Q: What is the target, and where does the minibinder sit on it? These are the sequences.

Target: MTQLKEGDFFLPYNKNLVERAREMRKNPTPAEGKLWNLLKGTRPFGRDGIRVWRQRPIDHFIVDFYIPQLNLVIEVDGDSHFSPDGQAYDQERSRIIEGYDLTVVRFTNHEVLHNLDEVWERICEFLPF

Starting binder: QLSIDVENLSSEDFEQLIFIVAFESPEDKAINQMIDKLQDDEKLLKSLEAELIKEIKEKGIKTEKEAKEALKKLLREEYKKLNQ

The predicted pose of the binder on its target:
Amino acid sequence: MTQLKEGDFFLPYNKNLVERAREMRKNPTPAEGKLWNLLKGTRPFGRDGIRVWRQRPIDHFIVDFYIPQLNLVIEVDGDSHFSPDGQAYDQERSRIIEGYDLTVVRFTNHEVLHNLDEVWERICEFLPF
Amino acid sequence: QLSIDVENLSSEDFEQLIFIVAFESPEDKAINQMIDKLQDDEKLLKSLEAELIKEIKEKGIKTEKEAKEALKKLLREEYKKLNQ
């Protein structure tokens, strides 16, 4: 079973990303907002023990959601991520993030907006119970 | 465990303090609810940042330990305001 890890707040990141991350938290996409409301409002996440961070800087990137106790990064991708250039960028991004012993799970905007129960089930597969 | 410049607290230093306080307080209901609230309320986040910087200067806070305790106090005070 996945063990909860205490050292995850030590992940390096470019300090110049902090203000950009704050702006992204203020202006979420509809899908990002919907998933955030689900995660912060549904046990066992949020205030019930498994903390979720959103728009968190890691390395040179700002990830959509980060759940340190599960070593999990969740990305909600728009249609531009499916072009050849977007796919190459996403693969390099994932390779770098996975180098920190993190798992990256990606959902489309459509999945989050219209198939949220399935998104929830996939995320829950990472829970240790 | 990143070095935090308490006397000249940057926005990065403040965010790092929040991460540390969240890590150190996993069962503190007030702190946990405020951490979630701050992710939803950028105006409140900036207000608490400014308030912490002010308290650091007024009280001559120089250590990370003192800054963490000051932040915990501010978070608990804000929690009380929300639950009045």

A: The target is an endonuclease from the Terrabacteria group. Its site combines aromatic residues, including Phe9, Trp36 and Trp53, with basic ones such as Arg22, Arg51 and Arg54. The 84-residue binder meets them with three helices. All structures here are computer models, and the binding outcomes are predicted from them rather than measured.

Q: Binder Glu27 lies in a loop, with no stable target contact. What does Glu27Gly do?

A: The design ranks about the same, so the starting sequence remains the working design. Glycine makes no lasting contact either, which probably explains the tolerance.

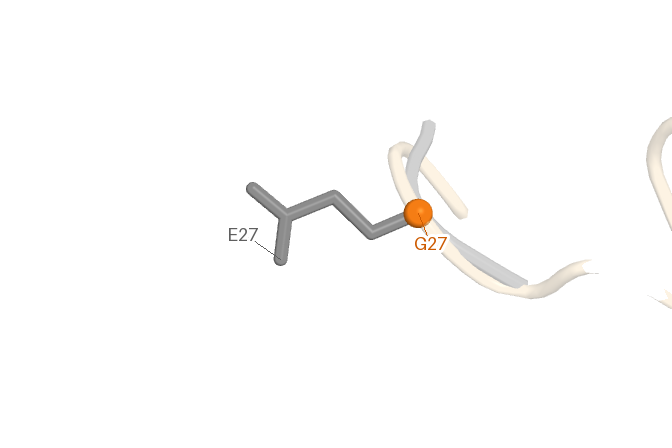
Glu27Gly is shown with the old residue gray and the new one orange; target residues, blue in other close-ups, are too distant to appear. Dashes in these pictures mark polar contacts in a single prediction; some don't hold up in repeat predictions, and the text doesn't count them.

Q: In helix 2, Gln39 lies against target Trp36 and Trp53 and hydrogen-bonds to the backbone of Val52 and Arg54. In helix 3, Glu42 touches target Lys26, and Leu45 target Arg22. What about Gln39Met/Glu42Met/Leu45Glu?

A: It is predicted to weaken binding greatly and is dropped. No reliable bound arrangement emerges. Methionine cannot reproduce glutamine's side-chain hydrogen bonds, but any of the three replacements could contribute.

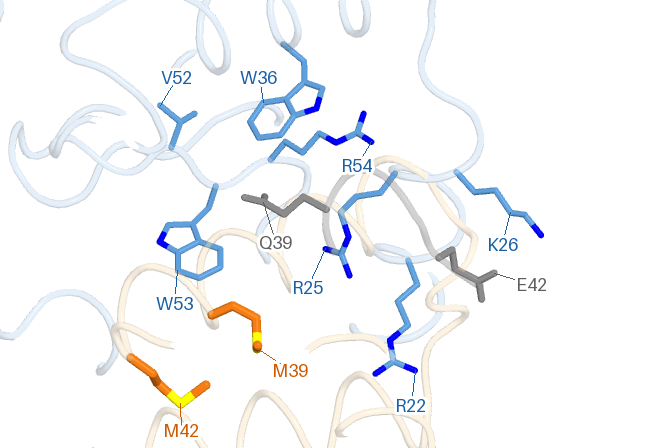
Gln39Met and Glu42Met are overlaid on the earlier pose near target Lys26, Trp36 and Trp53.

Q: And Gln39Glu alone, at that same backbone-bonding position?

A: It ranks far worse and is discarded, again without a trustworthy pose. Glutamate has a similar shape but adds charge and lacks the amide's hydrogen-bond donor. Both replacements tried here remove that donor, suggesting the target backbone needs it.

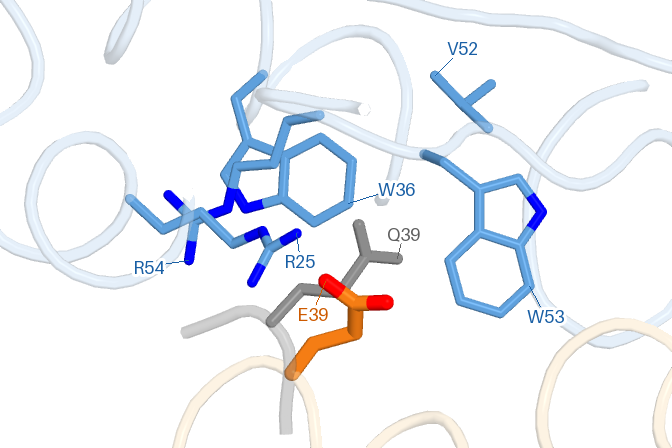
Gln39Glu appears beside target Trp36, Val52, Trp53 and Arg54.

Q: Asp36, in helix 2, only grazes target Trp36 and Gly46. How does Asp36Met fare?

A: It is predicted to strengthen binding and enters the working design. Methionine nestles against target Trp36, Lys40, Gly46, Arg51 and Val52. Its longer, nonpolar side chain probably fills space that aspartate leaves open in this design.

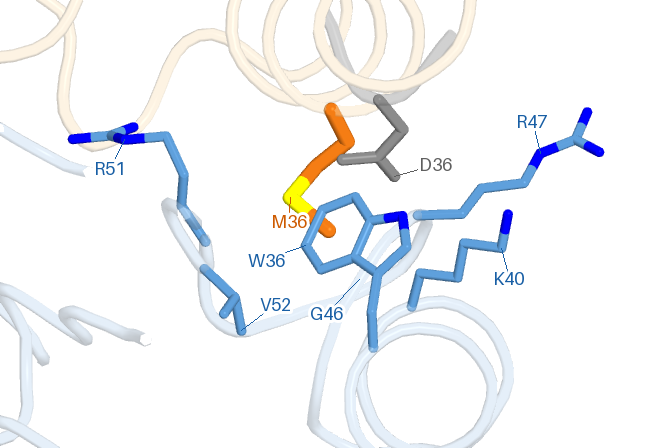
Asp36Met is shown among target Trp36, Lys40, Gly46, Arg51 and Val52.

Q: Asp13 in helix 1 now forms a salt bridge with target Lys15, while binder Glu27 remains free. What comes of Asp13Leu/Glu27Leu?

A: Predicted binding hardly changes, and neither replacement is kept. The leucines find no steady partner, so that salt bridge seems dispensable.

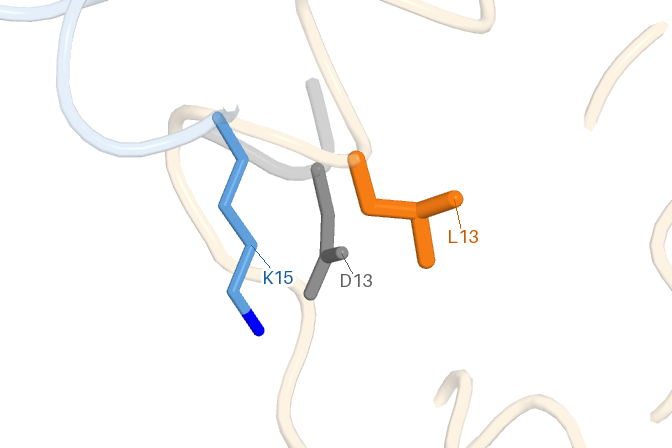
Asp13Leu is drawn with target Lys15.

Q: The backbone of Ser11, in helix 1, hydrogen-bonds to target Arg22, and Asn32, in helix 2, bonds to target Arg51. What about Ser11Trp/Asn32Gln?

A: The pair is expected to hurt and is set aside. Tryptophan rests on target Arg22, and glutamine keeps a bond to Arg51. Target Arg22 trades its salt bridge with binder Glu15 for one with Glu42. The bulky ring may disturb that arginine, though neither replacement is isolated.

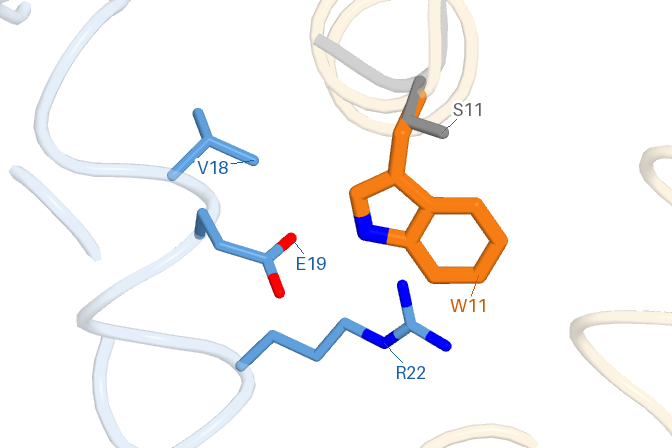
Ser11Trp appears near target Val18, Glu19 and Arg22.

Q: Next to that serine, binder Glu12 touches target Lys15 and Val18, close to the similarly charged Glu19. How does Ser11Ala/Glu12Tyr do?

A: It ranks better, and both replacements carry forward. Alanine only brushes the target, while tyrosine lies against target Tyr13, Lys15 and Val18. Binder Gln16 also gains a hydrogen bond to target Tyr13. Less charge repulsion and more aromatic packing are plausible reasons, but the credit belongs to the pair.

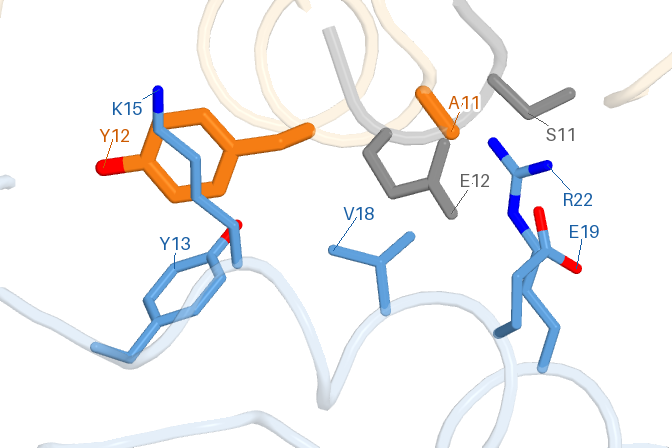
Ser11Ala/Glu12Tyr is shown with target Tyr13, Lys15, Val18, Glu19 and Arg22.

Q: Ile20 in helix 1 contacts target Phe10, and loop residue Pro26 skims target Arg51. What does Ile20Leu/Pro26Glu change?

A: The design ranks about level and is not adopted. Leucine just reaches target Phe9, and glutamate grazes Gly49, Arg51 and Gln69. Both positions appear peripheral.

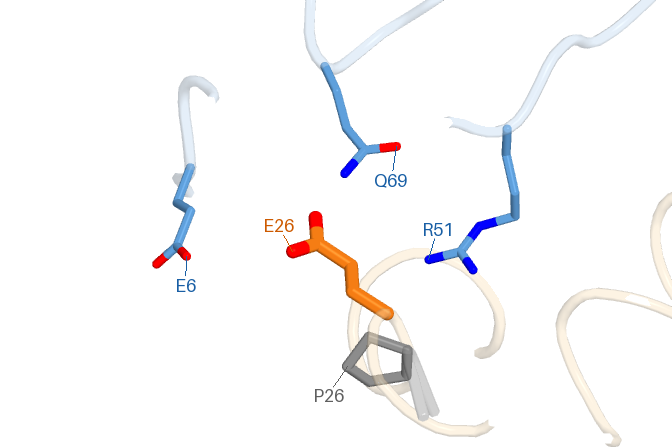
Pro26Glu is drawn near target Glu6, Arg51 and Gln69.

Q: Gln33 in helix 2 leans on target Arg47. What happens with Gln33Glu?

A: It is expected neither to help nor to hurt, so glutamine stays. Glutamate forms a salt bridge with that arginine, but the cost of shedding water may cancel the attraction.

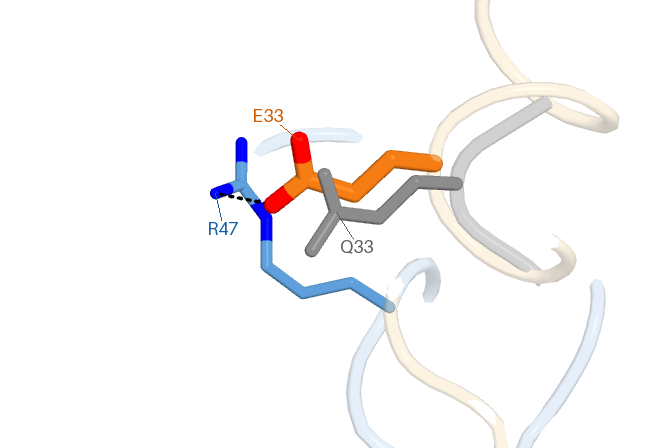
Gln33Glu appears beside target Arg47.

Q: In helix 1, Phe19 sits among target Phe9, Trp53, Arg56, Tyr66 and Pro68. Binder Ala22 touches target Trp53 and Arg51, its backbone bonding to the latter. What about Phe19Trp/Ala22Glu?

A: It is predicted to diminish binding sharply and is rejected. The binder shifts: tryptophan meets target Tyr13, Trp53, Arg56 and Pro57, while glutamate scarcely reaches Arg51 and Gln69. Binder Phe23 also loses target Phe9. Either larger side chain, or both, may fit poorly in this snug patch.

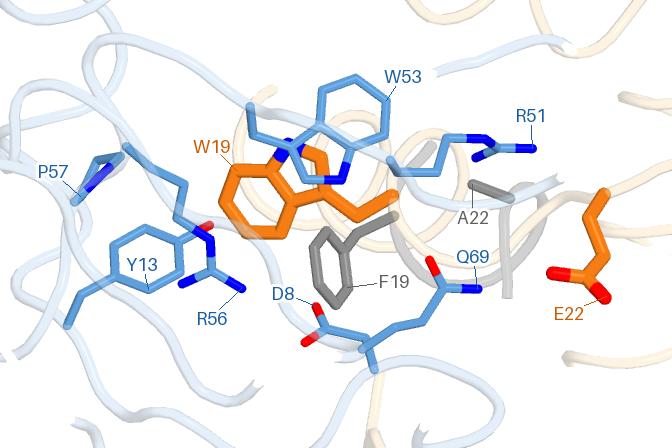
Phe19Trp/Ala22Glu is shown with target Tyr13, Arg51, Trp53 and Arg56.

Q: Phe23, also in helix 1, rests on target Phe9. How does Phe23Met fare?

A: This replacement is predicted to boost binding and joins the working design. Methionine keeps target Phe9 and adds Arg51, Trp53, Pro68 and Gln69. A flexible chain may follow this surface more comfortably than a rigid ring.

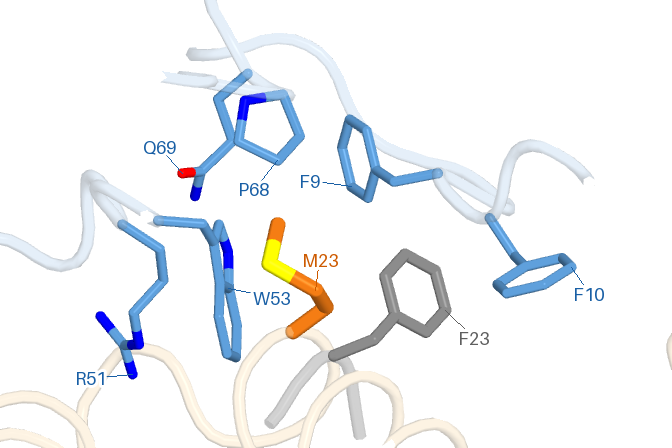
Phe23Met appears among target Phe9, Arg51, Trp53, Pro68 and Gln69.

Q: Leu2, in the binder's opening loop, touches target Phe10. What does Leu2Tyr do?

A: Predicted binding is essentially unchanged, and leucine stays. Tyrosine touches the same residue, apparently to similar effect.

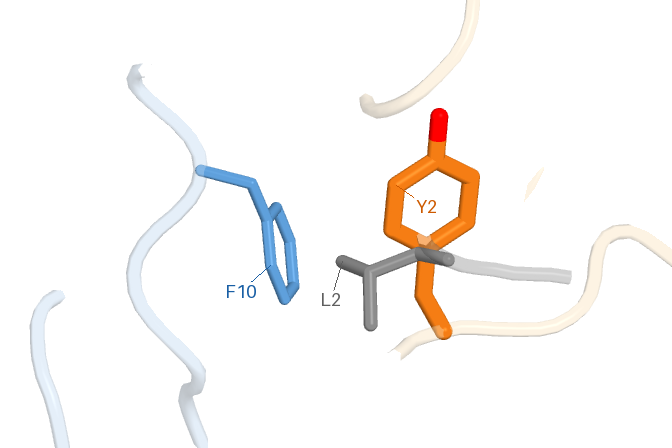
Leu2Tyr is drawn beside target Phe10.

Q: In helix 3, Leu45 lies along target Arg22, and binder Glu49 forms a salt bridge with that arginine. What about Leu45Gln/Glu49Arg?

A: The design ranks far worse and is dropped. Glutamine hardly reaches target Arg22, the new arginine has no steady partner, and binder Glu42 loses its packing against target Lys26. Losing nonpolar support, placing positive charge by a basic patch, or both could be responsible.

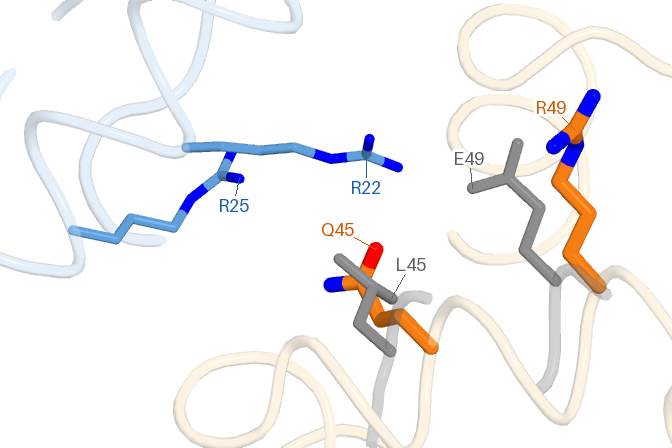
Leu45Gln/Glu49Arg is shown near target Arg22 and Arg25.

Q: Glu15 in helix 1 touches target Val18 and forms salt bridges with Arg22 and Arg25. Binder Met36 now contacts target Trp36 and Lys40, and Leu2 still meets target Phe10. How does Leu2Tyr/Glu15Asp/Met36Asp do?

A: Together they are predicted to strengthen binding, giving a new working design. Tyr2 keeps target Phe10, Asp15 retains only the bridge to target Arg22, and Asp36 bridges to target Arg51, which it does not do in the starting design. The contacts do not clearly explain the gain. Leu2Tyr alone is neutral and Met36Asp undoes an earlier improvement, so the preference at position 36 may depend on its surroundings.

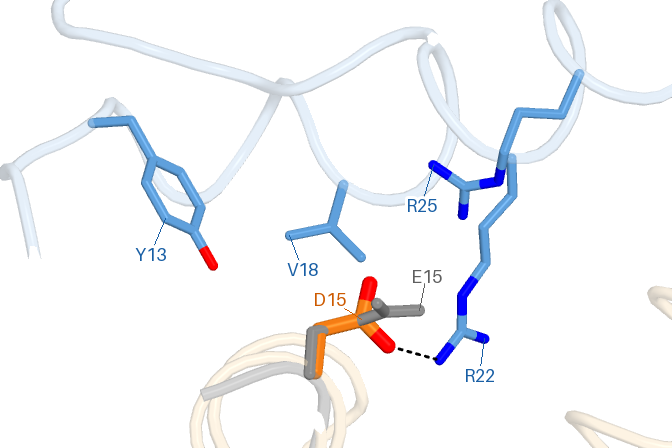
Glu15Asp appears with target Tyr13, Val18, Arg22 and Arg25.

Q: Glu42 in helix 3 pairs with target Lys26 but lies near the target's acidic Glu19 and Glu23. What comes of Glu42Gln?

A: It ranks much the same, so glutamate remains. Glutamine touches target Arg22, Arg25 and Lys26 and hydrogen-bonds to Arg25, while binder Asp40 loses its bridge to target Arg54. Reduced repulsion and new contacts may balance the lost salt bridges.

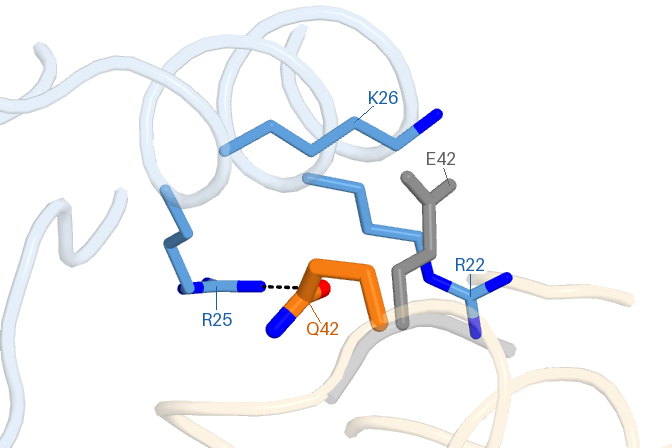
Glu42Gln is shown beside target Arg22, Arg25 and Lys26.

Q: And Tyr2Val, where the binder's loop meets target Phe10?

A: Little change in binding is expected, and tyrosine stays. Valine keeps the contact, suggesting that various side chains with nonpolar surface will serve.

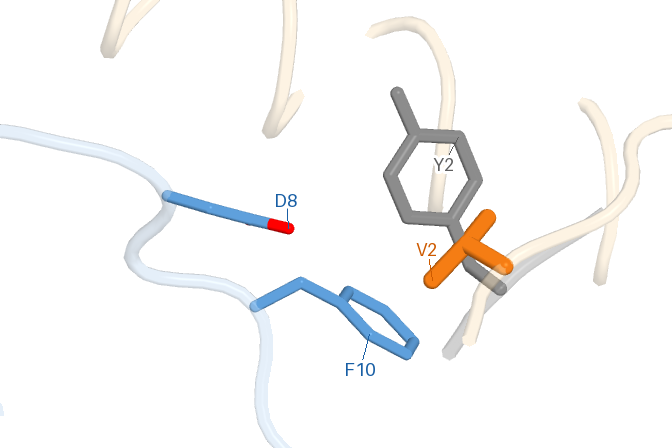
Tyr2Val is drawn near target Asp8 and Phe10.

Q: Binder Met23 contacts target Phe9, Arg51, Trp53, Pro68 and Gln69. What does Met23Phe do in this setting?

A: It is predicted to weaken binding, so methionine is retained. Phenylalanine reaches the same residues, so their identity cannot explain the loss. Elsewhere, binder Asp15 switches from target Arg22 to Arg56 and Tyr13, and binder Asn32 loses target Arg47. Accommodating the ring may force less favorable adjustments.

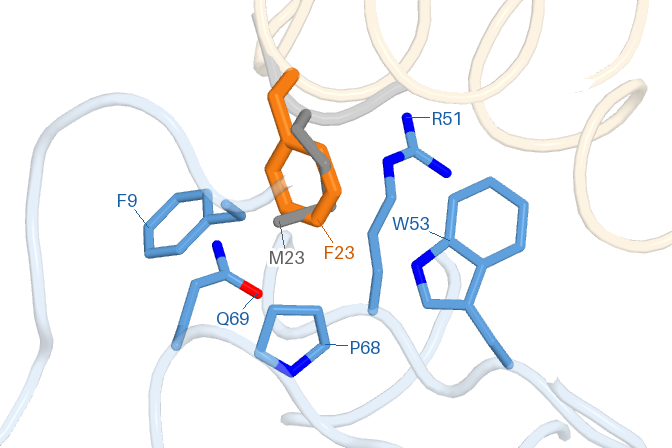
Met23Phe appears among target Phe9, Arg51, Trp53, Pro68 and Gln69.

Q: Which design comes out best overall?

A: The working design, carrying Leu2Tyr/Ser11Ala/Glu12Tyr/Glu15Asp/Phe23Met, with position 36 back at aspartate. It ranks far better than the start, and its interface is confidently predicted.

Final binder: QYSIDVENLSAYDFDQLIFIVAMESPEDKAINQMIDKLQDDEKLLKSLEAELIKEIKEKGIKTEKEAKEALKKLLREEYKKLNQ

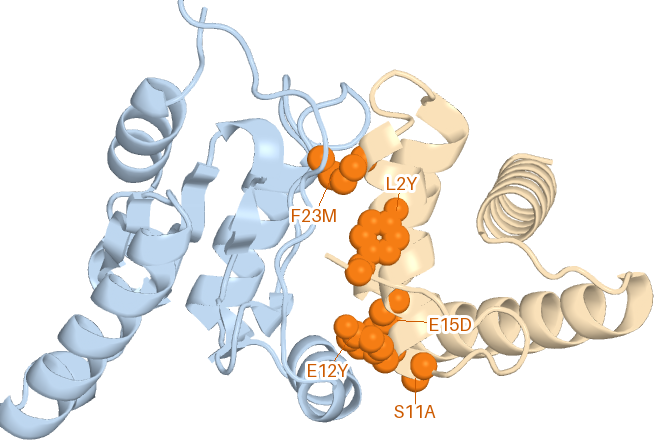
The final complex shows the target in pale blue and the binder in pale orange, with side chains that differ from the start as orange spheres.

Q: What does this target want from a binder?

A: The predictions favor close nonpolar packing around target Trp53, supplied by binder Ile18, Phe19, Ala22, Met23 and Ile35. The clearest individual preferences are flexible methionine over phenylalanine at position 23, and glutamine at 39, whose amide bonds to the target backbone.

Around that core, the favored designs offer acids to basic residues: Asp15 and Glu49 to target Arg22, Asp36 to target Arg51, and Asp40 to target Lys40 and Arg54. Binder Leu45 adds nonpolar support, and small Ala11 with aromatic Tyr12 is favored as a pair. Binder positions 2, 13, 20, 26, 27, 33 and 42 look more tolerant, and an extra salt bridge is no guarantee of gain.

The predictions argue against removing the amide at 39, enlarging 19 and 22 together, combining bulky Trp11 with Gln32, or making 45 polar while reversing the charge at 49.